# Editing a minibinder against adenylyl-sulfate kinase

The target is bacterial adenylyl-sulfate kinase.

Target sequence: MPDGFTLWFTGLSGAGKTTIAEIVGPELERRGHLVEYLDGDVVRTHLSKGLGFSKEDRDTNIERIGWVASRLTRHGAAVLVSAISPYEETRQKARELVEENGDFVEAFVATSVEECARRDVKGLYEKAFSGEIKEFTGVSDPYEEPSDPELRLDTEEQAPEESAQIVVGKLEELGLVRSEVPA

Starting binder sequence: MTYEELVELAKEHADDNETFYMLLREIAEKLAEETGRDFEEAYKAVLAIYHEYSDDEALEKLREYFGIDQ

The two are predicted to dock like this:
Amino acid sequence: MPDGFTLWFTGLSGAGKTTIAEIVGPELERRGHLVEYLDGDVVRTHLSKGLGFSKEDRDTNIERIGWVASRLTRHGAAVLVSAISPYEETRQKARELVEENGDFVEAFVATSVEECARRDVKGLYEKAFSGEIKEFTGVSDPYEEPSDPELRLDTEEQAPEESAQIVVGKLEELGLVRSEVPA
Amino acid sequence: MTYEELVELAKEHADDNETFYMLLREIAEKLAEETGRDFEEAYKAVLAIYHEYSDDEALEKLREYFGIDQ
Repeated sequence: MPDGFTLWFTGLSGAGKTTIAEIVGPELERRGHLVEYLDGDVVRTHLSKGLGFSKEDRDTNIERIGWVASRLTRHGAAVLVSAISPYEETRQKARELVEENGDFVEAFVATSVEECARRDVKGLYEKAFSGEIKEFTGVSDPYEEPSDPELRLDTEEQAPEESAQIVVGKLEELGLVRSEVPA
Repeated sequence: MTYEELVELAKEHADDNETFYMLLREIAEKLAEETGRDFEEAYKAVLAIYHEYSDDEALEKLREYFGIDQ
């Protein structure tokens, strides 16, 4: 079995985390990797029972994701996480769990709050700025940018497909996925 | 914002767990205000509804629980 790894996308709501993961995941499957997605609906359905939106509950959710990711990583999966995960300490805890069992790759989708707001067709950010929506990460609640991520994706200058190519290229450089070979 | 608008936003952000749960808290706050209920009681009910039912069922279940006519 090749060694497993967790690719953890962090960034603001609307930054593009899921869009990029949905391009990367199928490419890894095409290369023969066992891909496991740990994102919103799966996490909510299976892991978030009993949690609300306190800081403690948000931290608990990230720790639960980190635990499951570490178990899947141990068994050779390419685990793709998409979570805002706003606190460096909590991301570090997830990293430590995964690194007991394989590799952790932090991908910071560095789309600014201004750009996320500009992209926001349904006006979520407008309501956050006005105060209609409270405790909004990146507006009225903190987002702690990763201090030393393996990847920083500047999506304002890149199409999602380009960002995905950068991610796969980094995974190749790290020796975690096979380089593409001619058919 | 109405609680109905917040329910729709929550459906649109269901792939982002943190944003989703933040919107559930906002829904609970609005429903508590509109029905005169205790916030913690409303919040517990909203969480339970979203944990038990699909996002598409949620609006109807919220109305049923909170005693709200359309």

Every structure and outcome here comes from computation, not from laboratory measurement.

## N17L/H51W

In the starting design, the first incumbent, N17 in helix 2 rests against target G40, and H51 in helix 3 against target K49. What happens when both become more hydrophobic?

Prediction: The variant ranks worse and is set aside. It cannot be placed reliably on the target, so contacts cannot explain the loss, and either edit could be responsible.

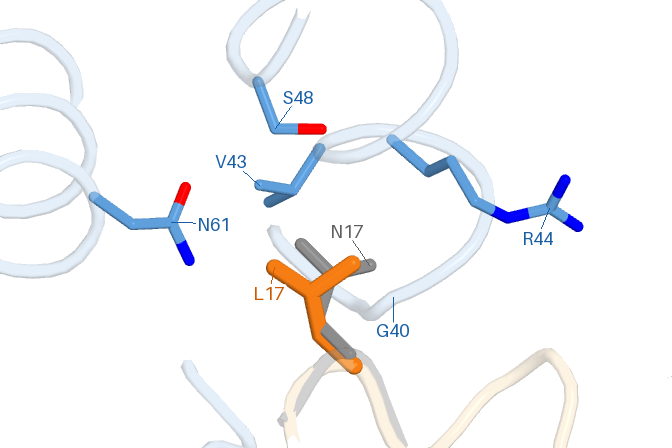
N17L near target G40, V43 and R44, with the old side chain gray, the new one orange and target residues blue. These views use one predicted model apiece and draw its polar contacts as dashes; the text follows the consensus of the predictions, so the two can differ.

## V7A/D15E

Binder V7 in helix 1 makes no lasting target contact, while loop residue D15 grazes target T18 and G40. Does trimming one and lengthening the other matter?

Prediction: The pair is predicted to be tolerated, without benefit, so the incumbent stays. Binder E15 forms a backbone-to-backbone hydrogen bond with target G40, and binder N17 meets target R44. Extra contacts evidently need not improve a design.

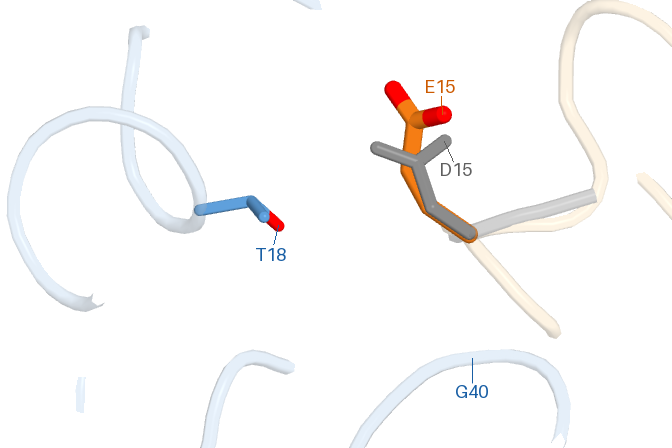
D15E beside target T18 and G40.

## E18I/L47F

Binder E18 in helix 2 lies against target F53, I84 and P86, forms a salt bridge with R58 and hydrogen-bonds to T137. Binder L47 in helix 3 touches target G52. How do isoleucine and phenylalanine compare?

Prediction: They rank far worse and are dropped. No dependable binding arrangement emerges. Losing glutamate's polar bonds and crowding target G52 are both plausible causes.

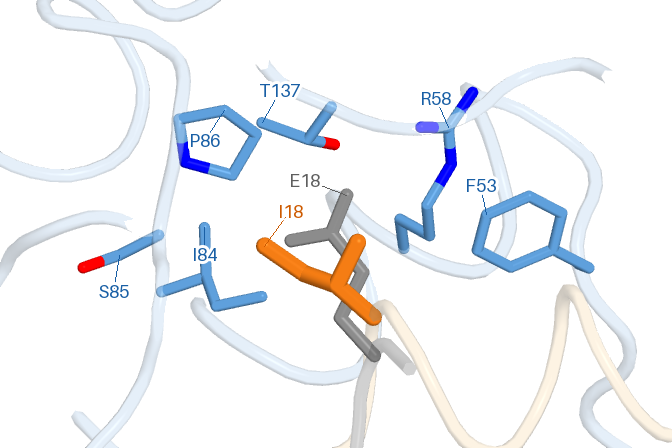
E18I, overlaid on the earlier design's pose, near target F53, R58 and T137.

## E18D

Aspartate keeps the charge that binder E18 offers target R58, on a side chain one carbon shorter. Is charge enough?

Prediction: This variant is predicted to bind more weakly, so E18 stays. Binder D18 retains only the packing against target I84, although binder D16 gains a salt bridge with target K17. Aspartate probably cannot reach glutamate's polar partners.

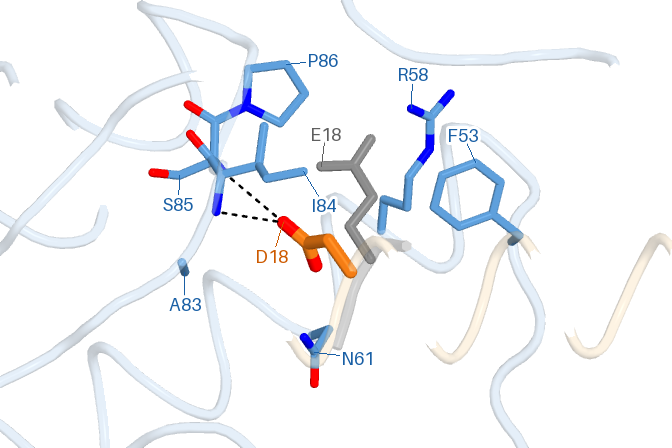
E18D among target F53, R58, I84 and P86.

## E18T

Can threonine's hydroxyl stand in for the carboxylate that links binder E18 to target R58 and T137?

Prediction: The edit is predicted to be damaging and is not kept. The binder's placement becomes uncertain. Threonine likely lacks the necessary reach and charge, and its branched shape is less suited to a helix.

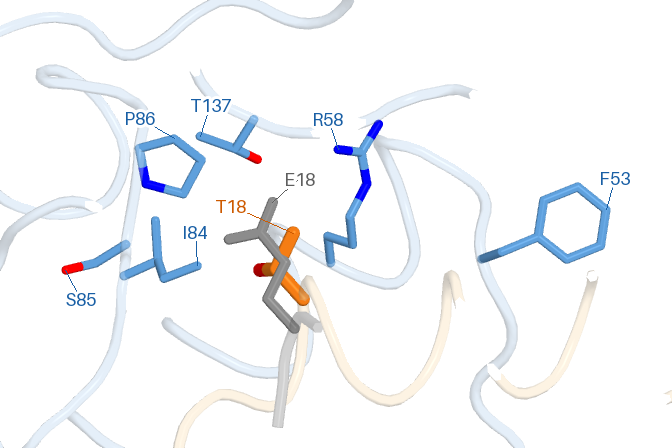
E18T near target R58, I84 and T137.

## E26L

Binder E26 in helix 2 contacts target I133 and hydrogen-bonds to the backbone of target K134. How does a nonpolar leucine fare here?

Prediction: Leucine is predicted to destabilize the complex, and the incumbent remains. No reliable contacts can be assigned. Leucine might suit target I133, but its side chain cannot hydrogen-bond, which may explain the loss.

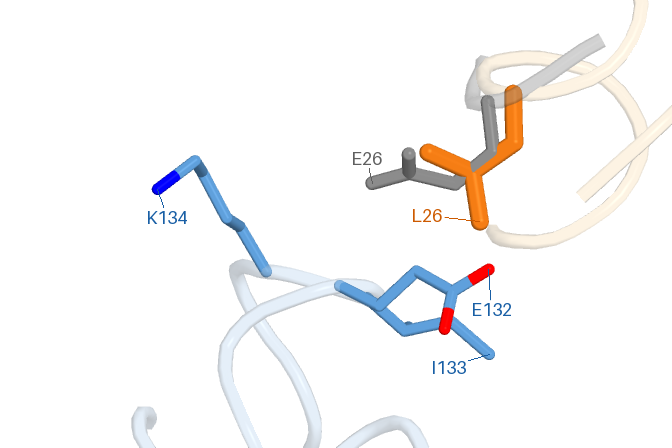
E26L beside target E132, I133 and K134.

## M22F/E26D

Binder M22 in helix 2 nestles among target F53, I133 and F136, a turn away from E26 and its bond to target K134. What follows from enlarging the first and shortening the second?

Prediction: The variant ranks far worse and is discarded. Its position on the target is unresolved. A rigid ring may fit poorly, or aspartate may miss the backbone, but the pair does not separate these possibilities.

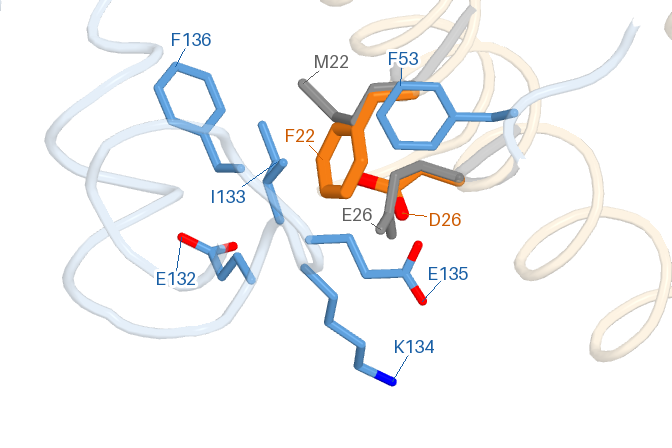
M22F/E26D, overlaid on the earlier design's pose, near target F53, I133, K134 and F136.

## E18I

What does isoleucine alone do in place of binder E18, the partner of target R58 and T137?

Prediction: It ranks worse, again without a trustworthy pose, and is dropped. All three replacements suggest that glutamate's length and charge matter together. The larger loss with E18I/L47F implies that L47F adds harm in that pair.

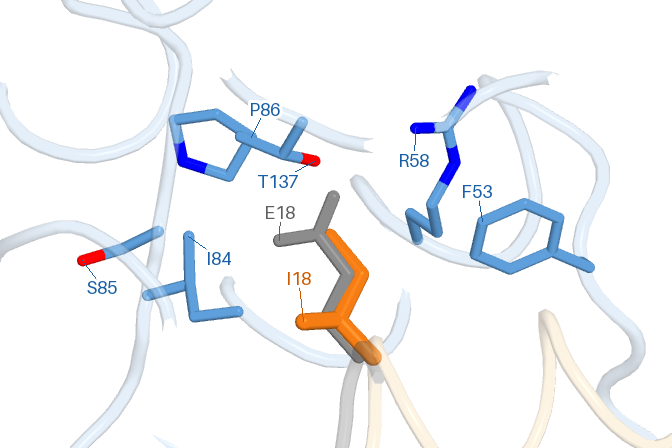
E18I among target F53, R58, I84 and T137.

## N17D

Binder N17 sits against target G40. Does a negative charge on a similarly shaped side chain change anything?

Prediction: Weaker binding is predicted, so N17 stays. Binder D17 touches target V43 and hydrogen-bonds to target N61, while binder Y21 gains a hydrogen bond to target S48. These contacts do not explain the loss, though partly burying a charge may be costly.

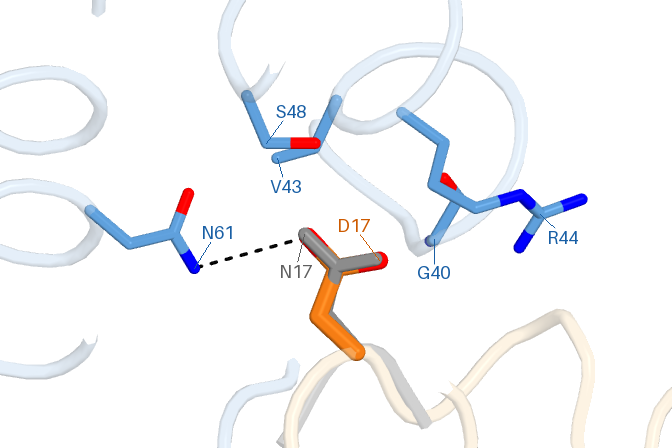
N17D near target G40, V43 and N61.

## E12D/E26N

Binder E12 in helix 1 both packs and forms a salt bridge with target K122, while binder E26 engages target I133 and the K134 backbone. What if the first is shortened and the second becomes a shorter, neutral amide?

Prediction: The variant ranks better and becomes the incumbent. D12 keeps the salt bridge, and N26 keeps both of its interactions. Binder L6 now meets target I133, and binder N17 shifts from target G40 to R44. Binder E18 trades packing against target F53 and R58 for a hydrogen bond to the I84 backbone. Position 26 apparently needs no charge, but neither edit can be credited alone.

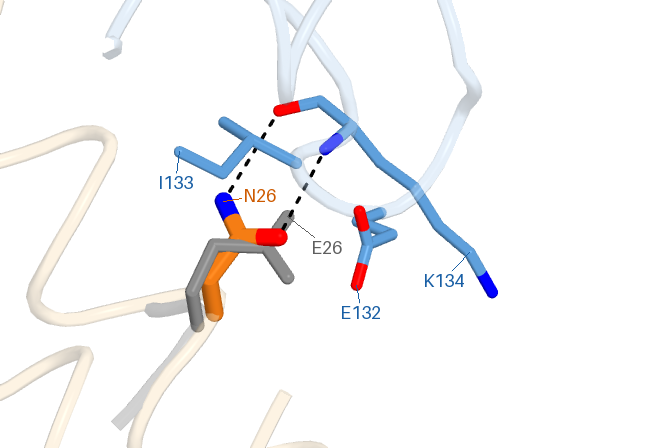
E26N beside target E132, I133 and K134.

## L9Y

Binder L9 in helix 1 only brushes target K122, L124 and I133. How does tyrosine compare?

Prediction: The edit is predicted to be advantageous and joins the incumbent. Y9 lies against target K122 and L124 and hydrogen-bonds to the K122 backbone. Its ring probably fills a gap while carrying the hydroxyl within bonding range.

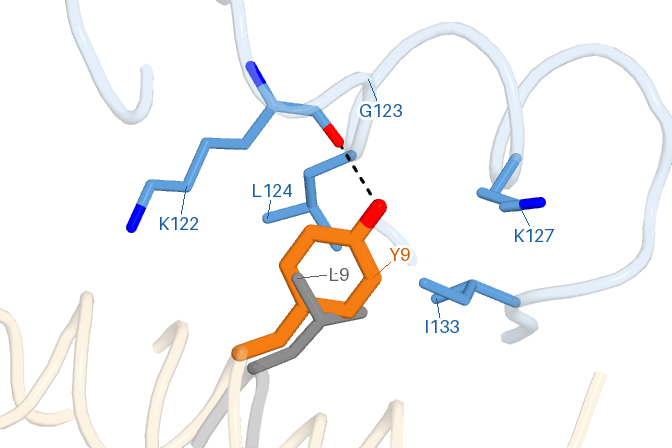
L9Y near target K122, L124 and I133.

## Y9I

Binder Y9 now contacts target K122 and L124. Would a compact, nonpolar side chain serve as well?

Prediction: Isoleucine ranks worse, so Y9 is retained. I9 merely grazes target L124, and binder D16 and M22 lose their packing against target I84 and E135, respectively. Like leucine, isoleucine seems to lack the reach and polar tip that suit this site.

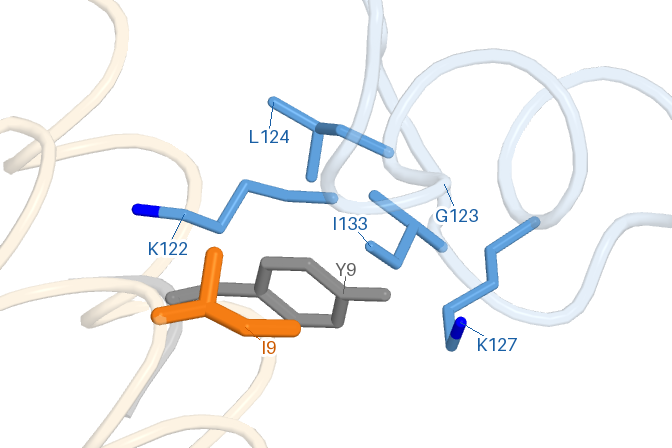
Y9I beside target K122, G123 and L124.

## M22T

In the incumbent, M22 touches target F53, I133, E135 and F136. What does the smaller threonine do?

Prediction: The ranking is essentially unchanged, and the incumbent keeps M22. T22 contacts only target F136. Binder Y9, A14 and R25 gain contacts with target K127, R44 and F53, respectively, while binder D16 and L47 lose packing against target I84 and G52. The gains may offset the losses.

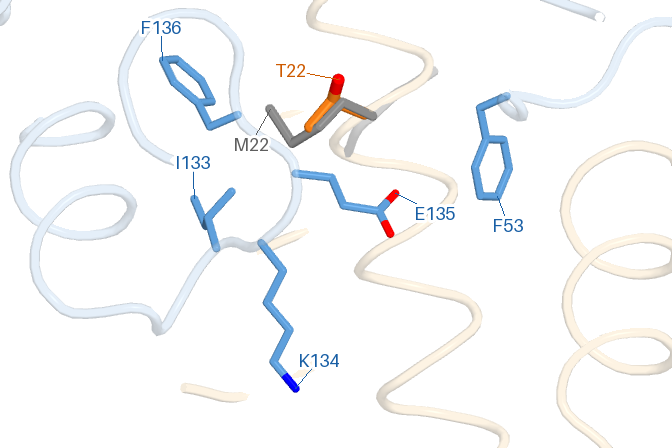
M22T near target F53, I133 and F136.

## F20Y/M22H

Binder F20 in helix 2 leans on target R44, and binder M22 faces the largely hydrophobic patch around target F53 and F136. How do polar rings fare at both positions?

Prediction: The pair is predicted to destabilize the complex greatly and is rejected. No credible pose is found. Since threonine is tolerated at 22, ring shape may matter more there than polarity, although the hydroxyl at 20 could also be responsible.

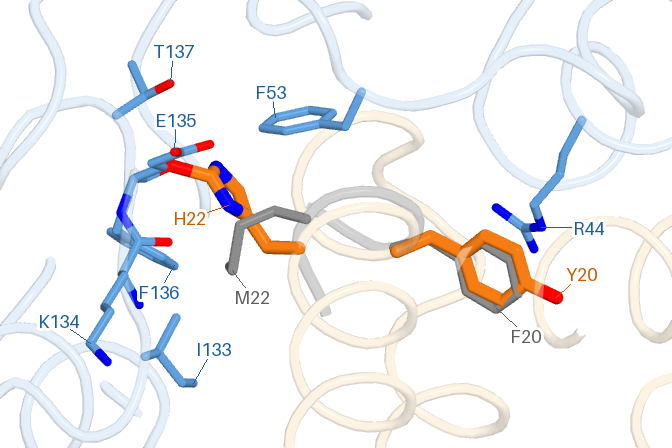
F20Y/M22H near target R44, F53, I133 and F136.

## R25V/D55E

The incumbent's R25 in helix 2 forms a salt bridge with target E135, and its D55 in helix 4 forms one with target R44. What comes of removing the first charge and extending the second?

Prediction: The variant ranks far worse, leaving the incumbent in place. V25 meets target F53, but E55 hardly reaches target R44. Binder N17 gains a hydrogen bond to target R44, binder Y43 touches target G52, and binder E29 loses packing against target K134. Losing both salt bridges is a likely cause, with each edit's share unknown.

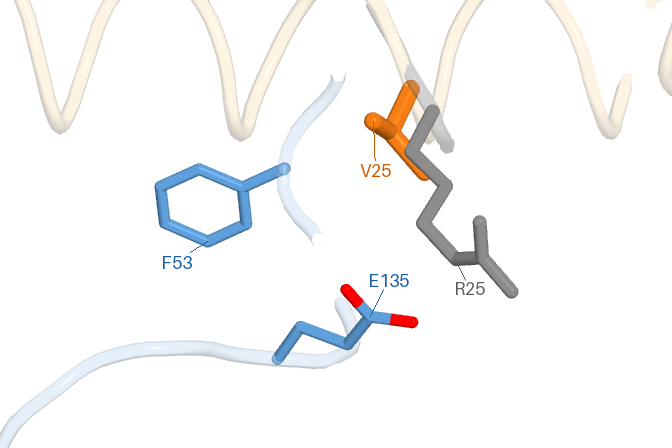
R25V beside target F53 and E135.

## R25Y/Y43D

Binder R25 pairs with target E135, while binder Y43 in helix 3 hydrogen-bonds to the backbone of target F53. What happens with tyrosine at 25 and aspartate at 43?

Prediction: The variant is predicted to bind more tightly and becomes the incumbent. Y25 packs against target F53 and E135, while D43 has no persistent target contact. Binder Y9 and E18 gain packing with target K127 and A83, whereas binder D12, D16 and Y21 lose it with target K122, I84 and F53, respectively. The new ring may outweigh the lost bonds, but neither edit is tested alone.

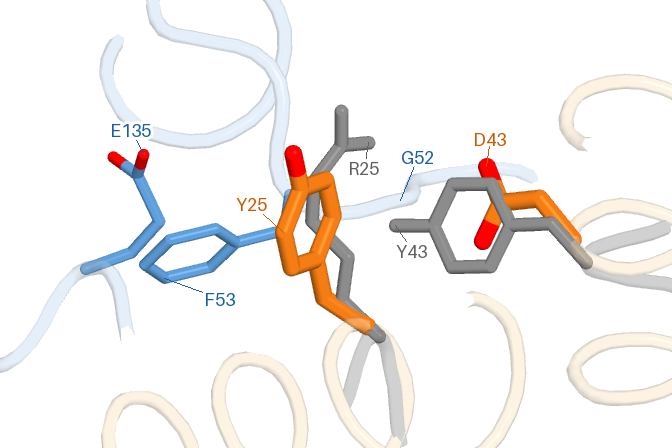
R25Y/Y43D near target G52, F53 and E135.

## L9Y/E12D/R25Y/E26N/Y43D

The best design overall combines these edits. It ranks far better than the start, and its interface is predicted with confidence.

Final binder sequence: MTYEELVEYAKDHADDNETFYMLLYNIAEKLAEETGRDFEEADKAVLAIYHEYSDDEALEKLREYFGIDQ

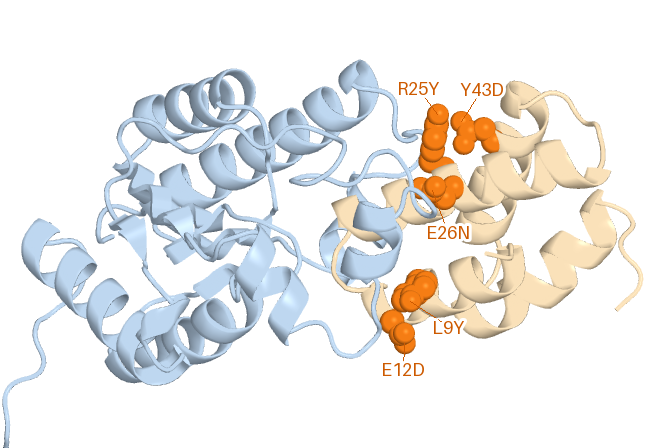
The final complex, with the target pale blue, the binder pale orange and side chains that differ from the start as orange spheres.

## What this target wants from a binder

Binder helix 2 carries much of the modelled interface. The predictions favor asparagine over aspartate at 17, glutamate at 18 beside target I84, and a side chain at 26 that can hydrogen-bond to the target K134 backbone. Methionine or threonine serves at 22, and tyrosine at 25 is favored together with D43. In helix 1, tyrosine at 9 is favored against target K122 and L124. The best design also keeps acids at 12, 29 and 55, paired with target K122, K134 and R44.

The predictions argue against shorter or uncharged residues at binder position 18, leucine at 26, and leucine or isoleucine at 9. Rings at 22, along with N17L, F20Y, R25V, L47F, H51W and D55E, warrant caution, although the evidence against them comes only from paired edits.